# Nanobody variants against a DUF3800 domain-containing protein

The target is a DUF3800 domain-containing protein: MEQPKLMDFHRFLDEAGDTTFYGKGKRNIIGSNGVSNVFILGMVKIKDPLDEVRDKINSLQNKITNDEFYHVPSVVKKIKKTGYYLHATDDIGEIRKEMFDLMKTINCSFEAVVGRKNIERYETKHKGKEEYFYADLLSHLLKNKLTKHQKLVLHISERGKSTKNHNLELAFLKAKQRFSRVKGNTEVKTNVVFNVNYPTKDPLLNLADYYCWSVQRVFEKGEMRFYNFLRDQISLVVDLYDTENYGDWMNYYDNKKNPLTSKNKISPPKH

The starting nanobody, numbered sequentially along its chain: EVQLVESGGGVVQPGGSLRLSCVASRIPYGLDDMAWYRQTPGNQRDWLATIFYPDITDYADSVKGRFTVSRDNAKNTVYLQMNSLRPEDTALYYCRDADEDYWGQGTLVTVSS

Predicted starting complex, target first:
């Protein structure tokens, strides 16, 4: 007779922006020529049965595949190459609207950590290494997730360097160190498992992509309409390095008392 | 450079109270999760209390009900209110930040009759 199985908890993660600080000759290129001002790691907790949510997203992707209304050249090319999968950056406006409407039918919550890029902090706190910057953000995303005797499966979109095992190991080690520093010798009870997968294979990663993109629009463009539409589901956004707003948790944004506004747009760096 | 400075220690009689403060300065990010520890000579530092965002707290059994951790983020300060103090609470008290791996000088609490 088996013991009752430990309850598996699932989270679906994606990123927005990049971890690039320097170009050739260690020139500061933050915010120039396709290099983002922030890096964002986001995590969706789905409260509905996972297969029901997969079916909703797959049905929309099938609708797009079979309805000529959507078949502009870029959509047709994508269907032929990989099959259609939802990706906020690439989707045309009509497709995005359908996905946003679908997202409102899903019982879930989204949390994100936003890392402002700053050269002095990068050199001192992150030792000039992108993997340390990545690890700091992911470790903060995982804080308070390590206290229960349970299995936590982190489903992560494959993103090349950032999702390599070394970077994920470093991030988890940093998360354990953070926990240890404030809980004494308390053992980490949570069994964390990484599952690196592709947006073409798991539609729940497409869900995470849309939330991350919506938050990115606020910080990079000051564009509020996507965030405002999803606000009830975006439970927490932490602007991790926004030192001017640390007082009274003003750098922690929630969907009730302290939501994001267009003022959260990052000003271009002064060079 | 980052600094955590503990203060508020002193000599108090059994049954007395003290409030310790921990002020953070020159941190390149805000304080998030903070903890209090204490140490007696010849022993390891013992965990006492933690405060998490937004104000979720946790306590070691030895101090639960007697000690209260709190914070004032506008002042970058964490407090430990210690009530019903006992001689065995005599120790050097430290605060600790989740993100930085260092210890300050601490603040000495002496509970004696």
């Amino acid at each position: 007779m088996e013991q009752p199985k430990l309850m598996d908890f699932h989270r679906f993660l994606d990123e927005a922006g990049d971890t690039t600080f320097y170009g050739k000759g260690k020139r500061n290129i933050i915010g120039s020529n396709g290099v983002s001002n922030v890096f964002i790691l986001g995590m969706v907790k789905i409260k509905d049965p996972l297969d029901e949510v997969r079916d909703k997203i797959n049905s929309l992707q099938n609708k797009i595949t079979n309805d000529e209304f959507y078949h502009v050249p870029s959509v047709v090319k994508k269907i032929k190459k990989t099959g259609y999968y939802l990706h906020a950056t690439d989707d045309i406006g009509e497709i995005r609207k359908e996905m946003f409407d679908l997202m409102k039918t899903i019982n879930c919550s989204f949390e994100a950590v936003v890392g402002r890029k700053n050269i002095e902090r990068y050199e001192t706190k992150h030792k000039g290494k992108e993997e340390y910057f990545y690890a700091d953000l992911l470790s903060h995303l995982l804080k308070n997730k390590l206290t229960k005797h349970q299995k936590l499966v982190l489903h992560i979109s494959e993103r090349g360097k950032s999702t390599k095992n070394h970077n994920l190991e470093l991030a988890f080690l940093k998360a354990k160190q953070r926990f240890s520093r404030v809980k004494g010798n308390t053992e980490v009870k949570t069994n964390v498992v990484f599952n690196v997968n592709y947006p073409t294979k798991d539609p729940l990663l497409n869900l995470a992509d849309y939330y991350c993109w919506s938050v990115q629009r606020v910080f990079e463009k000051g564009e509020m309409r996507f965030y405002n539409f999803l606000r009830d589901q975006i439970s927490l956004v932490v602007d991790l390095y926004d030192t001017e707003n640390y007082g009274d948790w003003m750098n922690y944004y929630d969907n009730k008392k302290n939501p994001l506004t267009s003022k959260n747009k990052i000003s271009p760096p002064k060079h | 450079e980052v600094q955590l400075v503990e203060s508020g220690g002193g000599v108090v009689q059994p049954g007395g109270s003290l409030r310790l403060s921990c002020v953070a300065s020159r941190i390149p990010y805000g304080l998030d999760d903070m903890a209090w520890y204490r140490q007696t000579p010849g022993n390891q530092r013992d965990w006492l209390a933690t405060i998490f965002y937004p104000d979720i707290t946790d306590y070691a059994d030895s101090v639960k009900g007697r000690f209260t951790v709190s914070r004032d983020n506008a002042k970058n300060t964490v407090y430990l209110q210690m009530n019903s103090l006992r001689p065995e609470d005599t120790a050097l008290y430290y605060c600790r930040d989740a993100d930085e791996d260092y210890w300050g000088q601490g603040t000495l609490v002496t509970v004696s009759s």

All structures and binding outcomes described here come from computation, not experiment.

## The charged center and surrounding loops

Changing the nanobody's alanine 35 to phenylalanine and aspartate 99 to tyrosine is predicted to weaken binding sharply, and no reliable complex emerges. Ala35 in CDR1 originally rests against target Val182, while Asp99 in CDR3 pairs with target Arg178 and hydrogen bonds to target His140. Crowding by the rings or loss of the charge could be responsible.

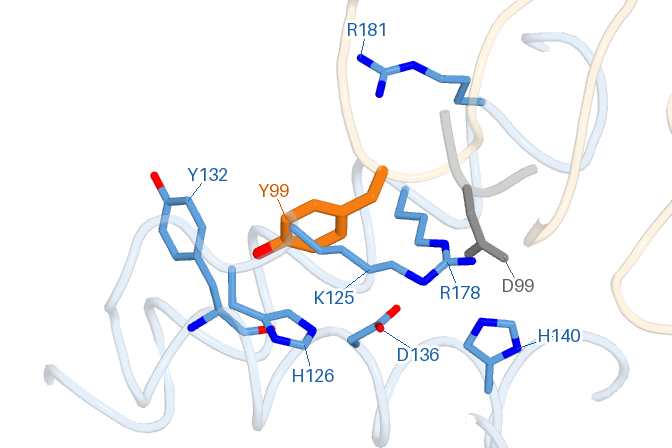
Aspartate 99 to tyrosine near target Asp136, His140 and Arg178, with the old side chain gray, the new one orange and target residues blue. Here and below, any dashes link polar atoms that lie close in one sampled model; the text goes by what most predictions agree on, which may be fewer bonds.

The next variant takes glycine 30 to valine, aspartate 32 to isoleucine, tyrosine 53 to isoleucine and arginine 96 to serine. It is computed to be strongly unfavorable, with no dependable pose. Isoleucine cannot reproduce the salt bridges from binder Asp32 to target Lys143 and Arg178, a plausible cause among several.

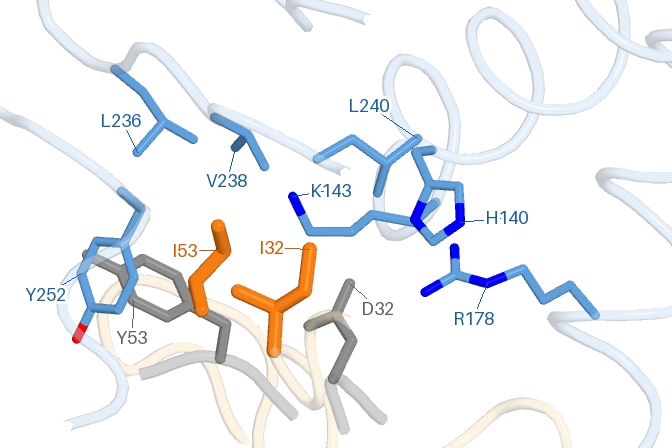
Aspartate 32 to isoleucine and tyrosine 53 to isoleucine near target Lys143, Arg178, Leu236 and Tyr252.

Aspartate 32 to methionine with alanine 98 to glutamate is predicted to weaken binding greatly, leaving the pose uncertain. Binder position 32 again loses its charge. Ala98 lies against target Arg178 and Val182, where glutamate may be too large despite the positive charge nearby.

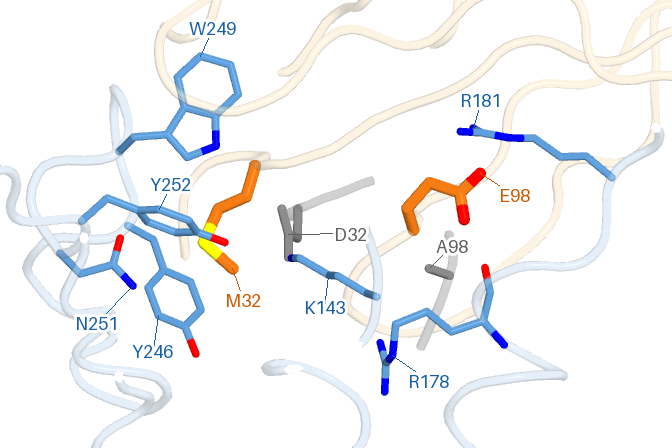
Aspartate 32 to methionine and alanine 98 to glutamate near target Lys143, Arg178 and Arg181.

Combining aspartate 33 to serine, tyrosine 53 to methionine, aspartate 58 to serine and arginine 96 to lysine is computed to be very unfavorable. No trustworthy complex forms. Binder Asp33 pairs with target Arg178, and Asp58 with target Lys183, so serines probably leave this basic surface poorly compensated.

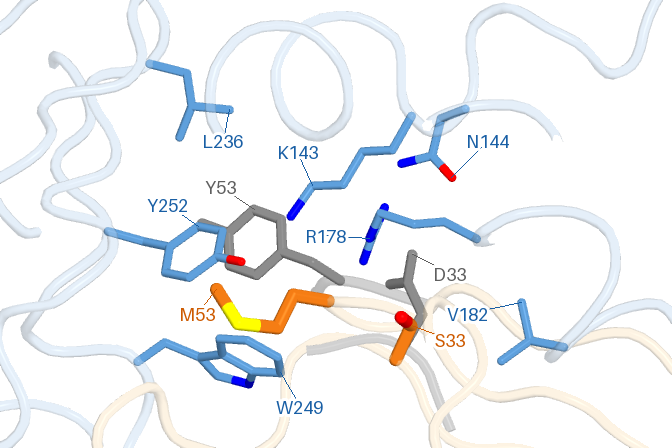
Tyrosine 53 to methionine and aspartate 33 to serine, overlaid on the earlier pose near target Arg178, Val182 and Trp249.

## CDR2 and its neighbors

Glycine 30 to valine with tyrosine 53 to glycine is predicted to strengthen binding, and this variant becomes the running best. Val30 trades a backbone hydrogen bond to target Tyr246 for packing against that ring and target Tyr241. Gly53 gives up most of the tyrosine's contact with target Leu236, Trp249 and Tyr252, but binder Pro54 now rests on Tyr252. Removing the bulky side chain may let CDR2 settle closer.

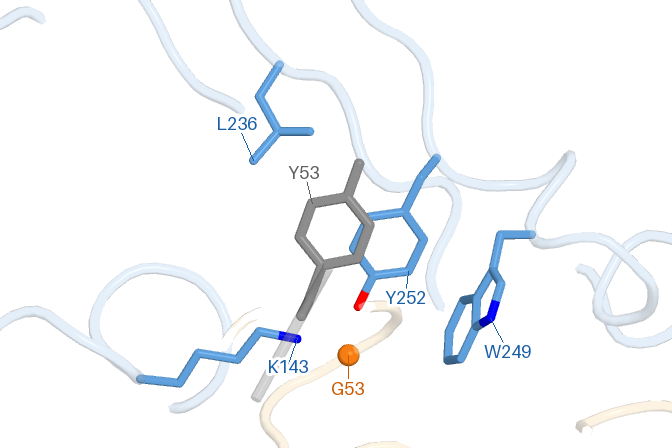
Tyrosine 53 to glycine near target Leu236, Trp249 and Tyr252.

Relative to that design, proline 28 to alanine with glycine 53 to histidine is computed to be unfavorable. Ala28 loses a marginal contact with target Thr243. His53 packs against target Trp249 and Tyr252, but binder Asp32 loses its hydrogen bond to Tyr252 and binder Ala98 leaves target Val182. Filling this space may disturb neighboring contacts.

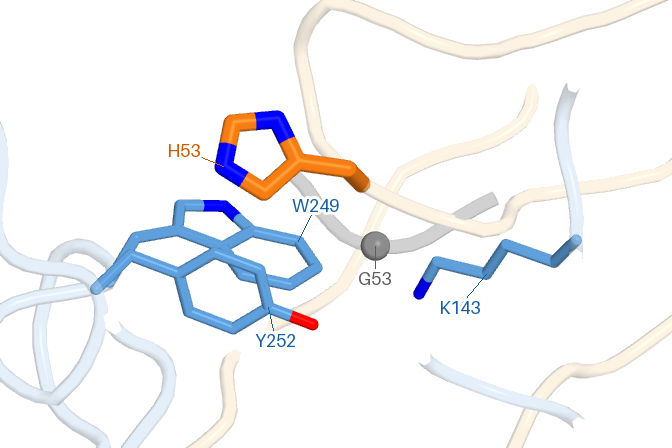
Glycine 53 to histidine near target Lys143, Trp249 and Tyr252.

Threonine 50 to asparagine, phenylalanine 52 to isoleucine, glutamate 100 to glutamine and aspartate 101 to alanine together are predicted to strengthen binding. All four are carried forward. Asn50 keeps the hydrogen bond to the backbone of target Val182. Ile52 retains contact with target Lys183 and exchanges Lys143 for Val182, a suitable partner for an aliphatic side chain. The CDR3 positions only graze target Arg181 before and after, so contacts reveal little about their role.

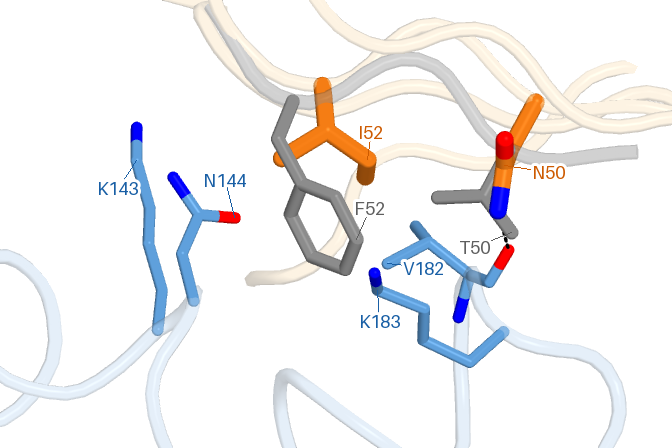
Phenylalanine 52 to isoleucine and threonine 50 to asparagine near target Lys143, Val182 and Lys183.

Weaker binding is predicted for glycine 53 to serine with isoleucine 56 to phenylalanine. Ser53 contacts target Tyr252, while Phe56 loses the isoleucine's faint contact with target Asn144. Binder Asp32 stops packing on Tyr252, and binder Leu31 and Arg71 lose hydrogen bonds to target Tyr246. Even a small side chain at position 53 may shift the loops.

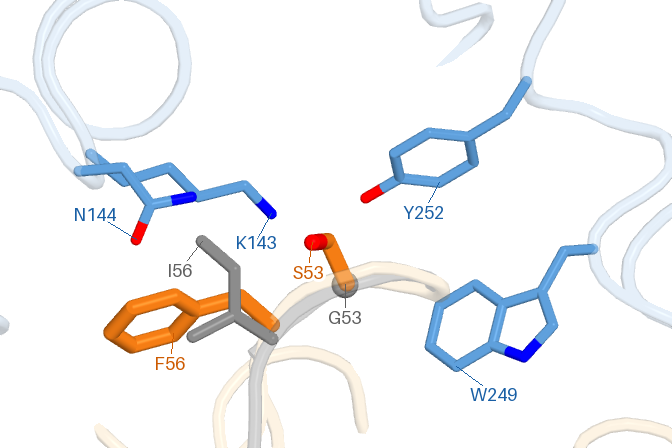
Glycine 53 to serine and isoleucine 56 to phenylalanine near target Asn144, Trp249 and Tyr252.

## Contacts around target Arg178 and Val182

Proline 54 to isoleucine with alanine 98 to aspartate is computed to be highly unfavorable, yielding no credible pose. Pro54 lies against target Trp249 and Tyr252 and probably shapes CDR2. Like glutamate earlier, aspartate may fit poorly in the alanine's place beside target Val182, although neither acid is tested alone.

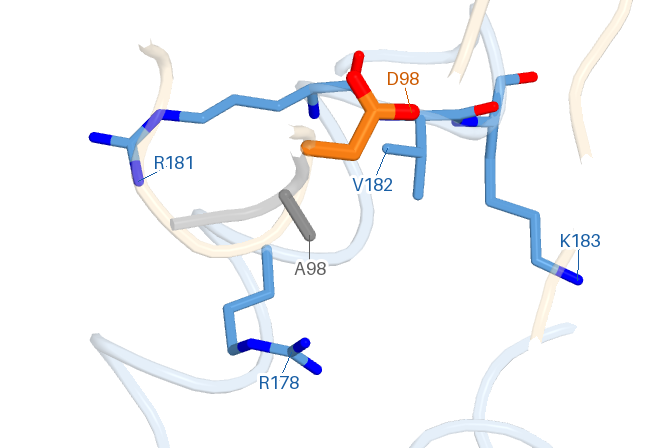
Alanine 98 to aspartate, overlaid on the earlier pose near target Arg178, Arg181 and Val182.

A large loss of binding is predicted for tyrosine 29 to glutamine with aspartate 99 to valine, and the complex cannot be placed reliably. In the running best, Tyr29 packs against target Lys125, and Asp99 pairs with target Lys125 and Arg178. These attractions apparently outweigh any repulsion from nearby target Asp136, and valine cannot supply them.

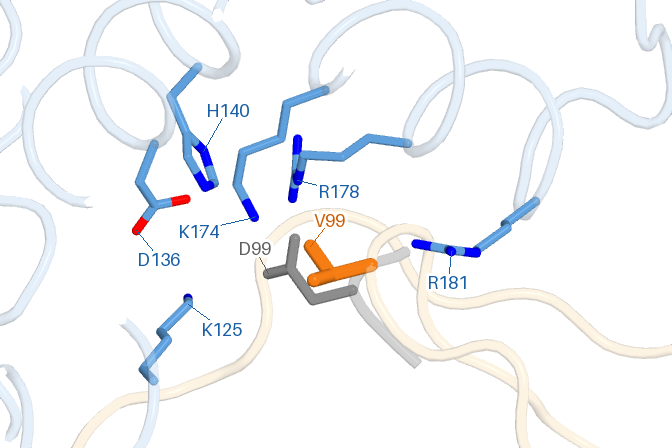
Aspartate 99 to valine, overlaid on the earlier pose near target Lys125, Asp136 and Arg178.

Alanine 35 to valine with asparagine 50 to isoleucine is predicted to weaken binding severely, again without a settled pose. Both original residues meet target Val182, Ala35 by packing and Asn50 by hydrogen bonding to its backbone. Branched hydrophobic side chains may overfill the site, and isoleucine offers no side-chain donor.

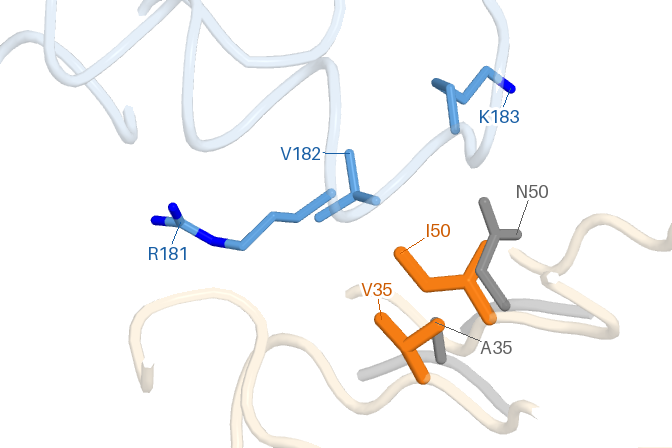
Alanine 35 to valine and asparagine 50 to isoleucine near target Arg181, Val182 and Lys183.

## CDR1 and the interface edges

Proline 28 to isoleucine, valine 30 to glycine, leucine 31 to valine and glutamine 100 to glutamate leave predicted binding essentially unchanged, so the running best stands. Ile28 packs against target Glu120 and forms a backbone hydrogen bond to target Arg121. Binder positions 30, 31 and 71 lose their contacts with target Tyr246, which may cancel the gain. Position 100 remains peripheral.

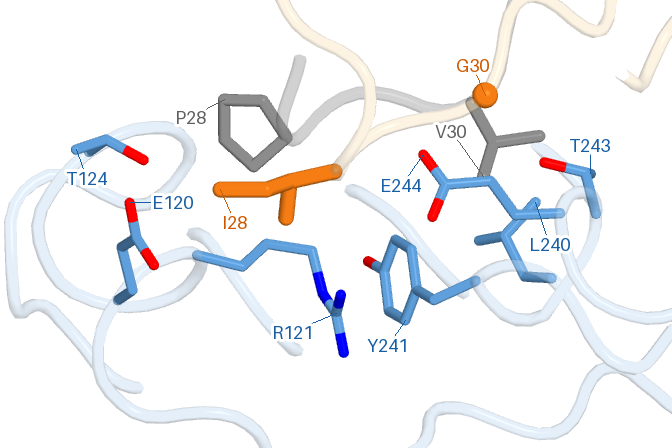
Proline 28 to isoleucine and valine 30 to glycine near target Glu120, Arg121 and Tyr241.

The variant with leucine 31 to phenylalanine, glycine 53 to serine and isoleucine 56 to leucine is computed to be unfavorable. Phe31 loses the backbone hydrogen bond to target Tyr246, and Leu56 still only brushes target Asn144. Ser53 again meets target Tyr252 while binder Asp32 shifts from that ring toward target His140 and Arg178, suggesting competition for space.

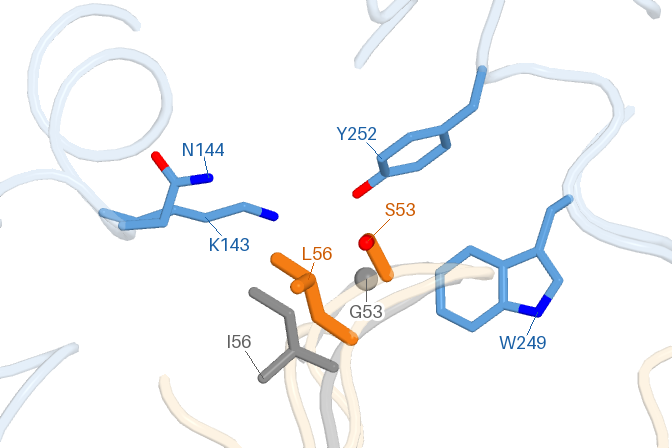
Glycine 53 to serine and isoleucine 56 to leucine near target Asn144, Trp249 and Tyr252.

Proline 28 to isoleucine, tyrosine 29 to phenylalanine and methionine 34 to tryptophan are computed to be favorable together, giving a new running best. Ile28 keeps the packing on target Arg121, reaches target Glu120 and hydrogen bonds to Arg121 through its backbone, which has an amide hydrogen that proline lacks. Phe29 retains target Lys125, adding a backbone hydrogen bond to it and packing on target Thr124. Binder Arg26 gains a salt bridge to Glu120. Position 34 stays barely in contact with target Val182, leaving its contribution unclear.

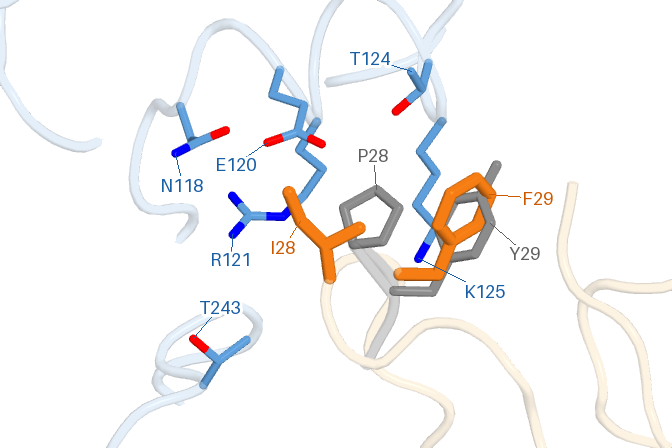
Proline 28 to isoleucine and tyrosine 29 to phenylalanine near target Glu120, Arg121, Thr124 and Lys125.

Valine 30 to glycine with isoleucine 56 to aspartate is predicted to strengthen binding, and both replacements are kept. Gly30 gives up packing on target Tyr241 and Tyr246, and hydrogen bonds from binder Leu31, Asn50 and Arg71 disappear. However, Asp56 turns a marginal position into a salt bridge with target Lys183, while binder Asp58 engages Lys183 and target Asn185. Better charge pairing is the likelier explanation.

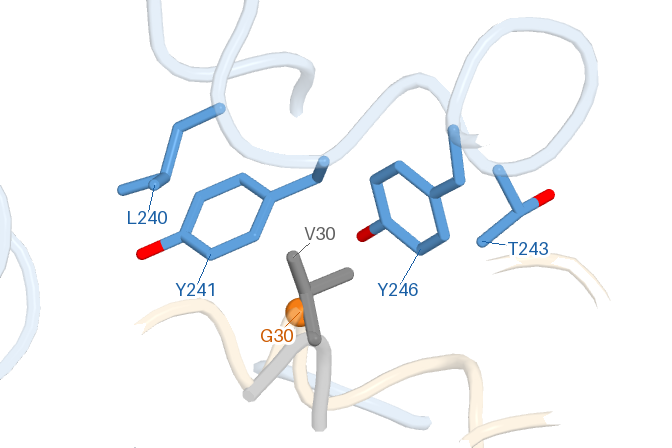
Valine 30 to glycine near target Leu240, Tyr241 and Tyr246.

Arginine 26 to isoleucine with aspartate 58 to serine is computed to be strongly unfavorable. Neither new residue holds a steady contact. Position 26 loses its salt bridge to target Glu120, and position 58 its links to target Lys183 and Asn185. These peripheral charge pairs appear important, though their shares cannot be separated.

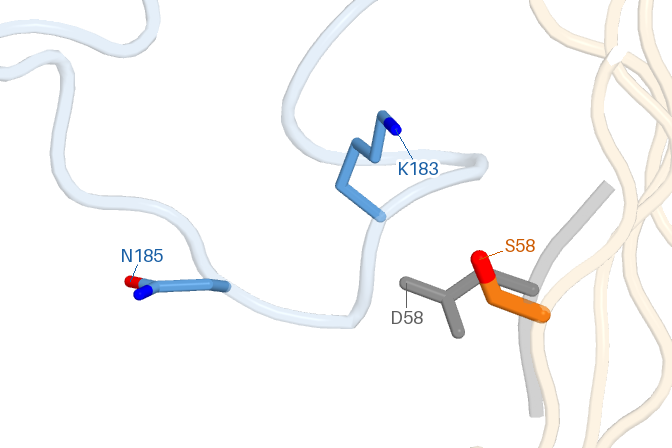
Aspartate 58 to serine near target Lys183 and Asn185.

## The complete interface

The best design overall has a confidently modelled interface and is predicted to bind far more strongly than the start. It carries Ile28, Phe29, Trp34, Asn50, Ile52, Gly53, Asp56, Gln100 and Ala101, with position 30 restored to glycine.

Its sequence is: EVQLVESGGGVVQPGGSLRLSCVASRIIFGLDDWAWYRQTPGNQRDWLANIIGPDDTDYADSVKGRFTVSRDNAKNTVYLQMNSLRPEDTALYYCRDADQAYWGQGTLVTVSS

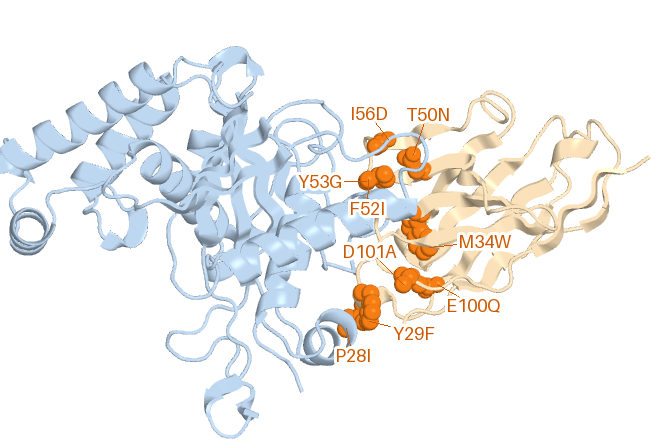
The final complex, with the target pale blue, the binder pale orange and side chains that differ from the start as orange spheres.

Although every replacement is tested in combination, the predictions favor a consistent pattern. Acidic binder residues suit the target's basic surface: Asp33 faces Lys143 and Arg178, Asp99 faces Lys125 and Arg178, and Asp56 and Asp58 face Lys183. Binder Arg26 supplies the opposite charge for target Glu120, with hydrophobic Ile28 and Phe29 lying along the same helix.

Around target Val182, the predictions favor small alanines at binder positions 35 and 98, a polar residue at 50 and an aliphatic one at 52. Beside target Trp249 and Tyr252, they favor Asp32 and Pro54, with glycine at 53 leaving room. The changes to avoid are removing the paired charges, enlarging either alanine and restoring a side chain at position 53.